A phenylalanine on one of the target's helices marks this site, its oily ring lying close to several aspartates. The target is a YfcL family protein from Motilimonas, possibly a single domain of it, and the design is a 93-residue minibinder.

Target sequence: MHDFYHAIEQVIGDILDQGDDDELFASGYLSGHLSVALAKCEEQELEAKQDFISEMSKSLQQAYHAKELAPPDQALVEQMWLRLQSAGEQ

Starting binder: DEEVIEEVEEHYDEFAEEMEEYIEDYFGEEVDIEEGFDELIEQELFLFQGGSLFFFFIYRNENGDSYFFIFKFKKERDSWKLSRAFPRKLQLQ

Predicted starting complex, target first:
Amino acid sequence: MHDFYHAIEQVIGDILDQGDDDELFASGYLSGHLSVALAKCEEQELEAKQDFISEMSKSLQQAYHAKELAPPDQALVEQMWLRLQSAGEQ
Amino acid sequence: DEEVIEEVEEHYDEFAEEMEEYIEDYFGEEVDIEEGFDELIEQELFLFQGGSLFFFFIYRNENGDSYFFIFKFKKERDSWKLSRAFPRKLQLQ
């Protein structure tokens, strides 16, 4: 779980330095959800990567249902989340 | 990250003042972000990478529009200076 999170956080840092406006937005938005999801997993003593991914899905779905993001921005966030998961697996 | 949390808290006024000034200039309205920034710190909505601190902040202006901000700070000598801000309007209903 923590190695996966750490790898994702490093990719976000690179995007914050070099990404275009859409990448900056999507990665920065996800960073907030990632921090909260990690803290919730730690509070529940969950250590598996899949538990962290599940908590992230819950967190993002709650934001989507609250209509916090316009549909194009939601799509950017979803695409970035898939990208970050792939980077964390490597 | 306890060290980063301590650094943010040690320089709280520097960060808050520069973020407030940016948001005030951006909207042309009076801004007090202390409650929102306290919550940002509590939820750890910041990232330290490559010598920079990034804060992720949502602000709702007087018109009821919500904006997502990324504030990038770099440390120069013993103080933190805002080096970039990225505003993005959100759709909240």

All structures and binding changes here come from a prediction model and its score, not from experiments.

Initially, the binder's four strands lie against the target's helices, with binder Phe68, Phe86, Arg88 and Leu90 gathered around that phenylalanine, target Phe25. Each mutant is compared with the parent, the best design up to that point.

## Mutant 1

Glu44Gly/Gln49His/Ser52Lys comes out ahead in the prediction and becomes the parent. Loop residue Glu44 only grazed target Ser35, whereas glycine hydrogen-bonds to it through the backbone. On strand 1, His49 keeps glutamine's contact with target Gly13, adds packing against Gln10 and hydrogen-bonds to Asp14. On strand 2, Lys52 forms a salt bridge with target Asp17, where serine had no lasting contact. Removing an acid and adding a base plausibly suits this acidic surface, though no single mutation can take the credit.

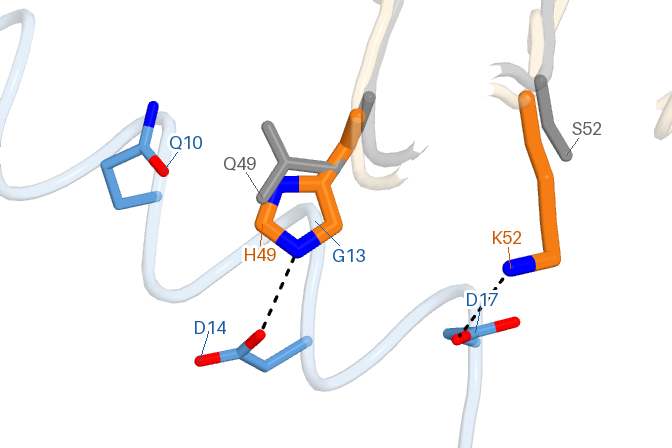
Gln49His and Ser52Lys near target Gln10, Gly13, Asp14 and Asp17, with old side chains gray, new ones orange and target residues blue. The close-ups each come from a single predicted structure, whose polar contacts are dashed; the description keeps to bonds found in a majority of the models.

## Mutant 2

Arg88His/Lys89Tyr scores level with the parent, which stays. On strand 4, Arg88 formed salt bridges with target Asp22 and Asp73 and leaned on Phe25. Histidine gives up the bridges but still touches Phe25 and hydrogen-bonds to Asp73, which may be adequate compensation. Position 89 only brushes target Asp73 with either side chain.

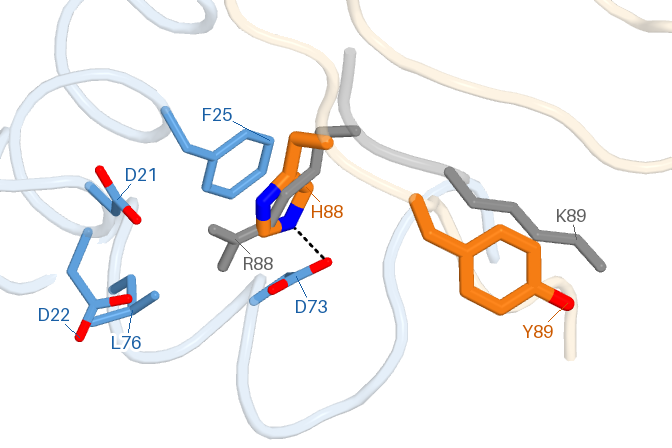
Arg88His and Lys89Tyr with target Asp22, Phe25 and Asp73.

## Mutant 3

Lys72Arg leaves the modelled interaction essentially unchanged and is not kept. On strand 3, lysine's salt bridge to target Asp17 gives way to a glancing contact from arginine. That bridge seems to contribute little.

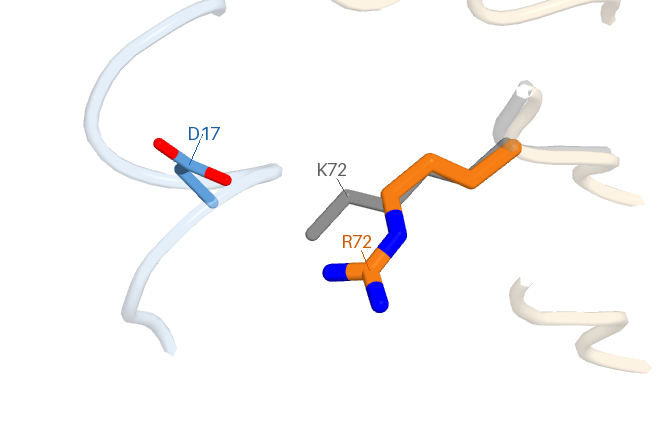
Lys72Arg beside target Asp17.

## Mutant 4

Phe68Met/Lys72Thr/Gln91Met ties with the parent by the score and is set aside. On strand 3, methionine covers the same target residues as Phe68 did (Phe25, Gly28 and Tyr29), so a flexible hydrophobic chain can apparently stand in for the ring. Thr72 loses target Asp17, again suggesting that this bridge is dispensable. In the binder's tail, Met91 drops a hydrogen bond to the backbone of target Ala70 but retains the packing and the backbone pairing with target Glu68.

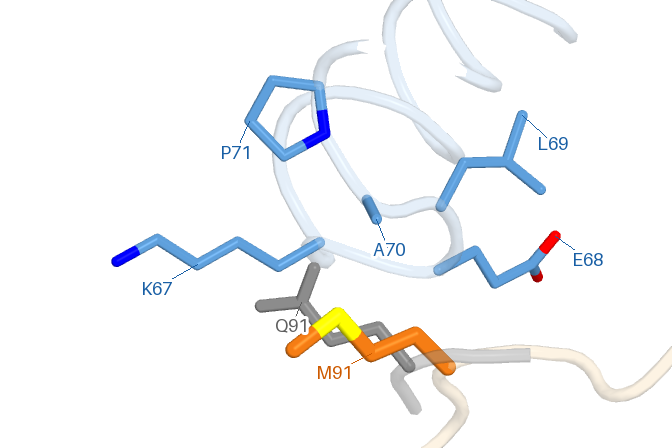
Gln91Met against target Glu68, Leu69 and Ala70.

## Mutant 5

Leu90Thr/Leu92Tyr makes no clear difference to the prediction, so the parent stands. The tail leucines both touched target Glu68, and Leu92 also met Lys67. Thr90 now only skims the surface and Tyr92 has no persistent partner, suggesting that this packing is of modest value.

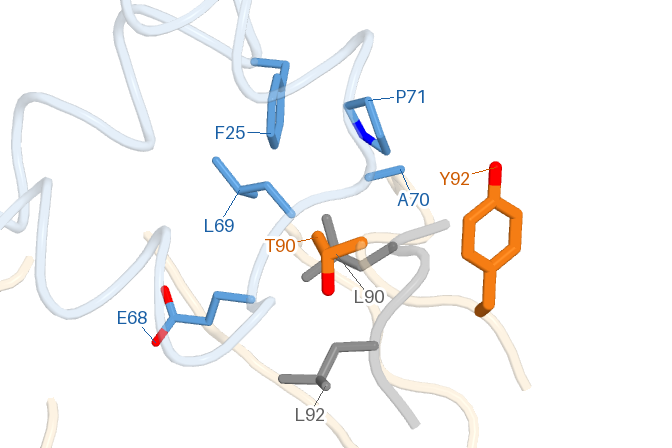
Leu90Thr and Leu92Tyr near target Phe25, Glu68 and Leu69, with the old binder superimposed on the new pose.

## Mutant 6

Phe54His is superior by the score and is carried forward. Either ring on strand 2 rests against target Leu16, while some contacts elsewhere disappear, including the backbone pairing of binder Gln91 with target Glu68. A smaller, more polar ring might suit a spot next to target Asp17, but the contacts do not explain the gain.

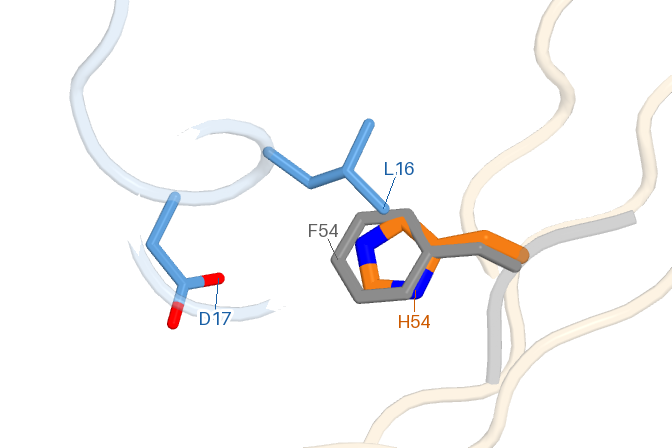
Phe54His beside target Leu16 and Asp17.

## Mutant 7

Ile41Leu is neutral in the prediction and is not adopted. Neither side chain, on the binder's second helix, keeps contact with the target, so this conservative swap has little to act on.

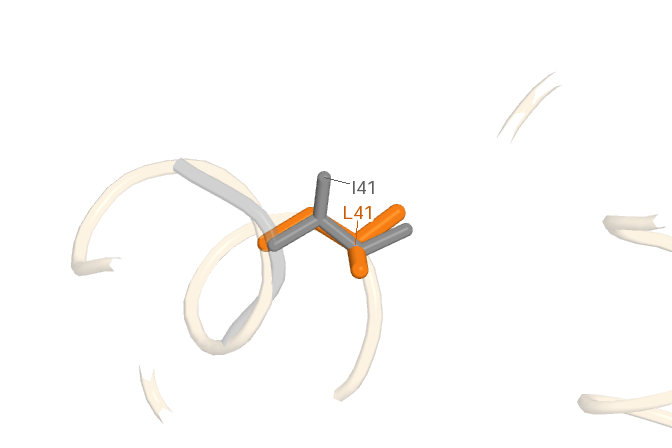
Ile41Leu, with no target residue near enough to draw.

## Mutant 8

With Ile70Phe/Phe86His, the modelled interface deteriorates sharply, and the parent is retained. On strand 3, Ile70 sat against target Leu24, but the bulkier phenylalanine meets Leu16 instead. On strand 4, Phe86 covered target Asp21, Leu24 and Phe25; histidine gains a hydrogen bond to Asp21 but lets go of Phe25. The polar links from binder Gly44 and Lys52 also vanish. Disturbed hydrophobic packing is a likely cause, and either mutation could be responsible.

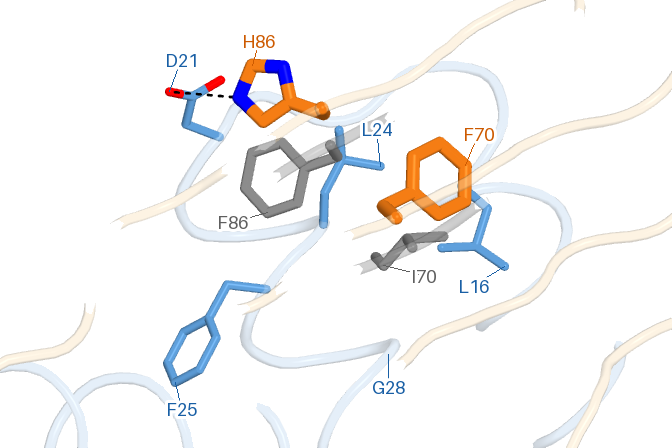
Ile70Phe and Phe86His among target Leu16, Asp21, Leu24 and Phe25.

## Mutant 9

His49Tyr/Leu53Val/Phe56Ser comes out behind in the prediction and is dropped. Tyr49 keeps histidine's packing on target Gln10 and Gly13 and bonds to Asp14, while position 53 stays out of contact. On strand 2, Phe56 spanned target Leu16, Gly28 and Ser31, whereas serine offers only a hydrogen bond to the Gly28 backbone. Glycine leaves a flat patch that a ring can cover, so losing the ring is the likeliest cost. Binder Gly44 and Leu45 also lose their contacts.

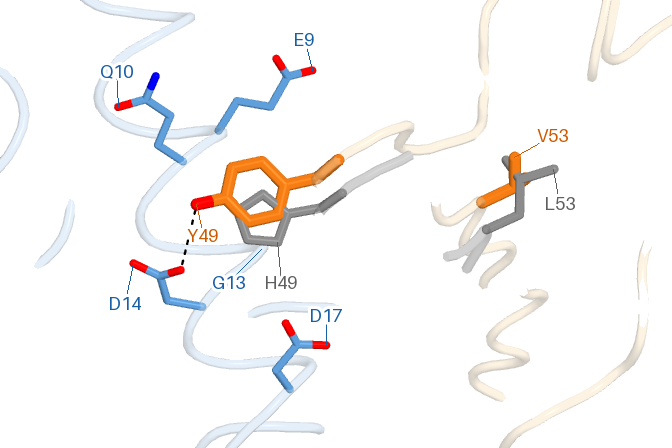
His49Tyr and Leu53Val with target Gln10, Gly13 and Asp14.

## Mutant 10

Gln91Asn/Leu92Pro is predicted to stabilize the complex and becomes the parent. In the preceding parent, Gln91 merely rested on target Ala70. The shorter asparagine hydrogen-bonds to the backbone of target Lys67, pairs backbone to backbone with Glu68, and packs against Leu69 and Ala70. Position 92 has no lasting contact before or after, but proline may stiffen the tail in a useful shape. The two effects cannot be separated.

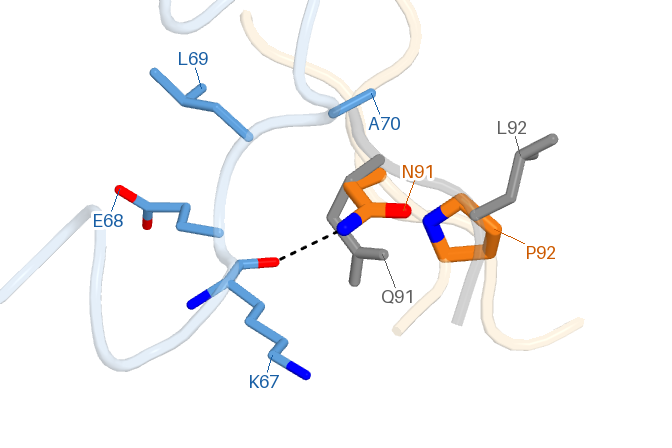
Gln91Asn and Leu92Pro along target Lys67, Glu68, Leu69 and Ala70.

## Mutant 11

Phe68Tyr/Arg88Gln/Leu90Arg is far inferior by the score and is discarded. Tyr68 keeps target Phe25 but loses Gly28 and Tyr29, perhaps because its hydroxyl fits poorly there. Gln88 turns to target Asp21, and Arg90 takes over the bridges to Asp22 and Asp73 while still touching Phe25. The binder shifts, losing polar links from its Gly44, His49 and Lys52. Supplying the same salt bridges from another position does not rescue this combination.

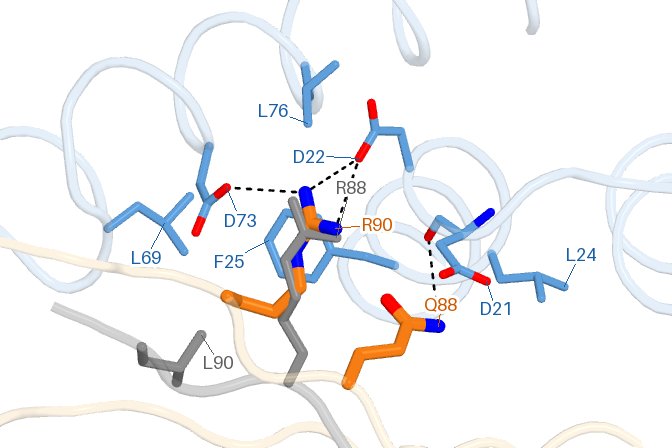
Arg88Gln and Leu90Arg around target Asp21, Asp22, Phe25 and Asp73.

## Mutant 12

With Leu47Phe/Phe68Arg, the modelled interaction gets much weaker, and the parent stays. Leu47 on strand 1 lay against target Glu9 and Ile12, and Phe68 against Phe25, Gly28 and Tyr29. The mutant cannot be placed reliably, so its contacts are unknown. Crowding at 47 or a charge on the hydrophobic patch under 68 could each be to blame.

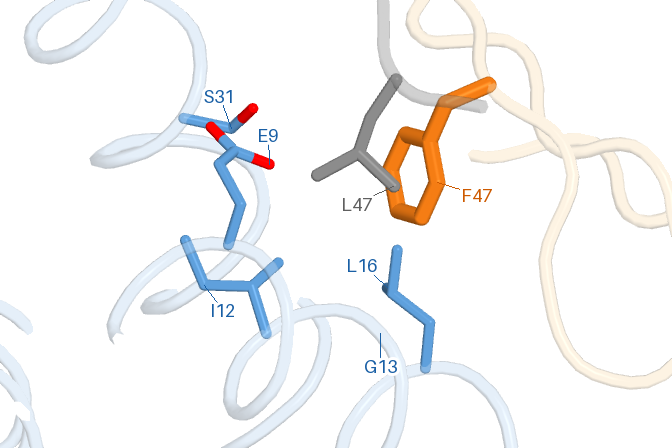
Leu47Phe near target Glu9, Ile12 and Leu16.

## Mutant 13

Leu45Phe/Asn91His is predicted to destabilize the complex and is not kept. Loop residue Phe45 preserves leucine's contact with target Gly32 and reaches Val36 too. His91, however, loses asparagine's hydrogen bonds to the target loop and scarcely reaches Ala70. The loosened tail probably outweighs the extra packing.

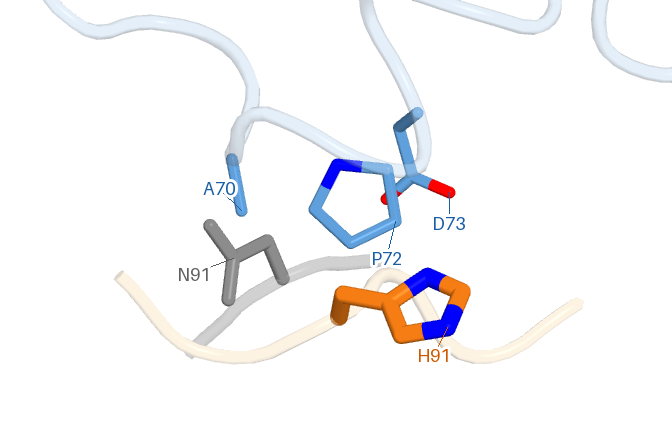
Asn91His near target Ala70, Pro72 and Asp73, with the old binder superimposed on the new pose.

## Mutant 14

Ile58Met scores about the same as the parent, which remains. On strand 2, methionine packs against target Glu68, which isoleucine only grazed. A hydrophobic touch on a charged residue apparently adds little here.

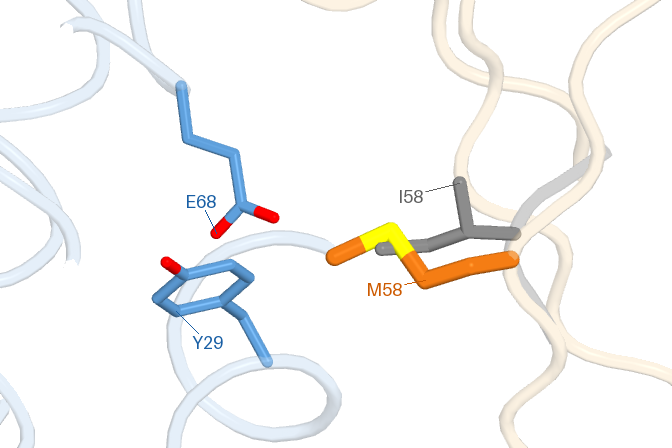
Ile58Met beside target Tyr29 and Glu68.

## Mutant 15

Phe68Leu/Arg88Asp/Lys89Arg falls far behind in the prediction and is rejected. Leu68 reaches target Gly28 but no longer Phe25 or Tyr29. Asp88 stays on target Phe25, yet replaces the salt bridges with a negative charge in an acidic neighborhood. Arg89 loses lysine's faint contact with target Asp73. Binder Ile70 and Asn91 lose contacts too. Both reduced coverage and unfavorable charge probably contribute.

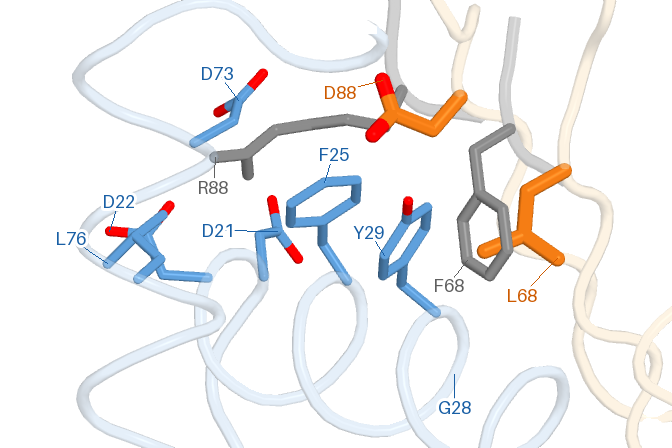
Phe68Leu and Arg88Asp with target Asp22, Phe25, Gly28, Tyr29 and Asp73.

## Mutant 16

Phe86Met/Arg88Gln makes the modelled interaction much weaker, so the parent is kept. Met86 holds target Leu24 and Phe25 but loses Asp21. Gln88 trades arginine's salt bridges for a hydrogen bond to target Asp73. Histidine made a similar trade in mutant 2 without a clear penalty, which casts suspicion on the loss of the Phe86 ring, though glutamine may share the blame.

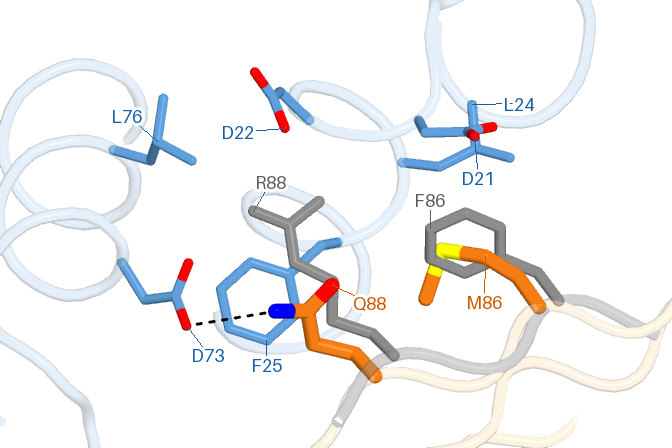
Phe86Met and Arg88Gln near target Asp21, Asp22, Leu24, Phe25 and Asp73.

## Mutant 17

His49Ala/His54Leu/Arg88Tyr is markedly inferior by the score and goes no further. It replaces the binder's partners for target Asp14, for Leu16, and for Asp22 and Asp73, respectively. No dependable binding arrangement emerges, so the loss cannot be traced to any one change.

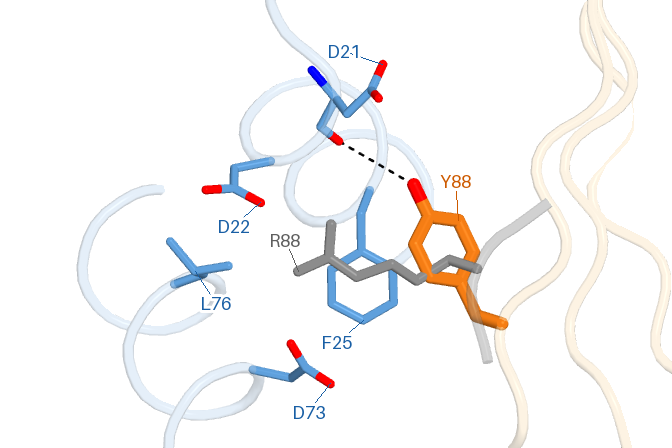
Arg88Tyr near target Asp22, Phe25 and Asp73.

## Mutant 18

With Leu47Met, the modelled interface deteriorates greatly, and leucine stays. Methionine retains target Glu9 and Ile12 and even adds Leu16, but binder His49 and Asn91 lose their hydrogen bonds. Leucine's compact, branched shape may seat the sheet in a way that a longer side chain upsets, which would also fit the result with Phe47 in mutant 12.

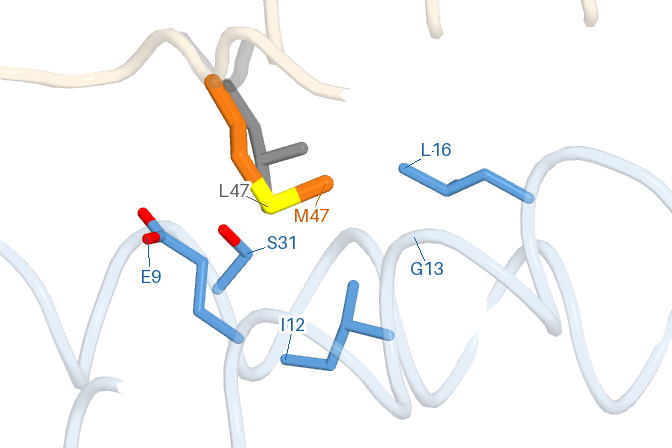
Leu47Met against target Glu9, Ile12 and Leu16.

## Mutant 19

Arg88Glu is predicted to destabilize the complex and is not adopted. Glutamate still lies on target Phe25, but the bridges to Asp22 and Asp73 are gone and its negative charge sits close to Asp73. Repulsion is a reasonable explanation, consistent with Asp88 in mutant 15.

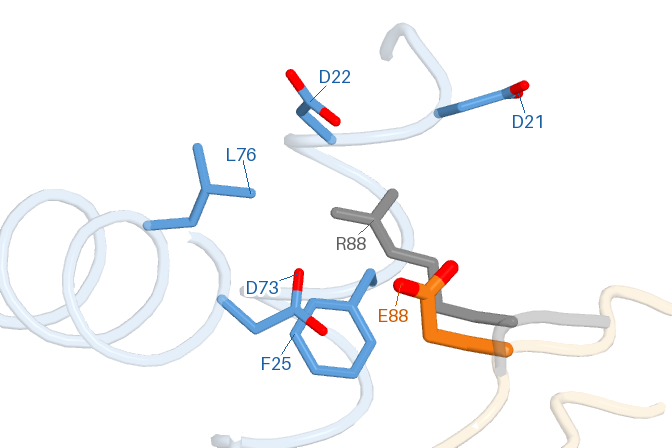
Arg88Glu with target Asp22, Phe25 and Asp73.

## The resulting design

The best design overall is mutant 10, carrying Glu44Gly/Gln49His/Ser52Lys/Phe54His/Gln91Asn/Leu92Pro. It comes out far ahead of the start in the prediction, with a confidently modelled interface.

Final binder: DEEVIEEVEEHYDEFAEEMEEYIEDYFGEEVDIEEGFDELIEQGLFLFHGGKLHFFFIYRNENGDSYFFIFKFKKERDSWKLSRAFPRKLNPQ

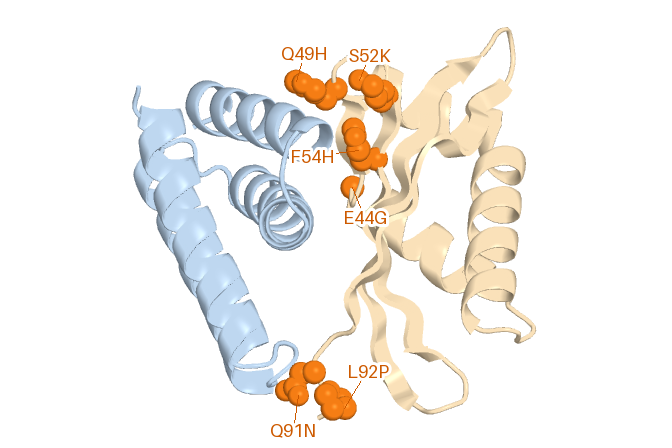
The final complex, with the target pale blue, the binder pale orange and side chains that differ from the start as orange spheres.

## What this target wants

The predictions favor a hydrophobic center on the binder's sheet: Phe56, Phe68, Ile70 and Phe86 covering target Leu16, Leu24, Phe25, Gly28 and Tyr29. Methionine is tolerated at 68, but the other substitutions at these positions all occur in poorer mutants, always alongside further mutations. Single mutations give firmer evidence for leucine over methionine at 47 and histidine over phenylalanine at 54.

Around that center, the predictions favor basic or hydrogen-bonding partners for the target's aspartates: His49 for Asp14, Lys52 for Asp17, and Arg88, or possibly histidine, for the Asp22 and Asp73 region. At the edges, they favor Gly44 bonding to target Ser35 and an Asn91–Pro92 tail, with the asparagine holding the backbone of the target's loop. Binder positions 41, 58 and 72 tolerate the changes tried.

The changes to avoid, by these predictions, are an acid at 88, a longer or bulkier side chain at 47, and probably any trade of central hydrophobic packing for an isolated hydrogen bond.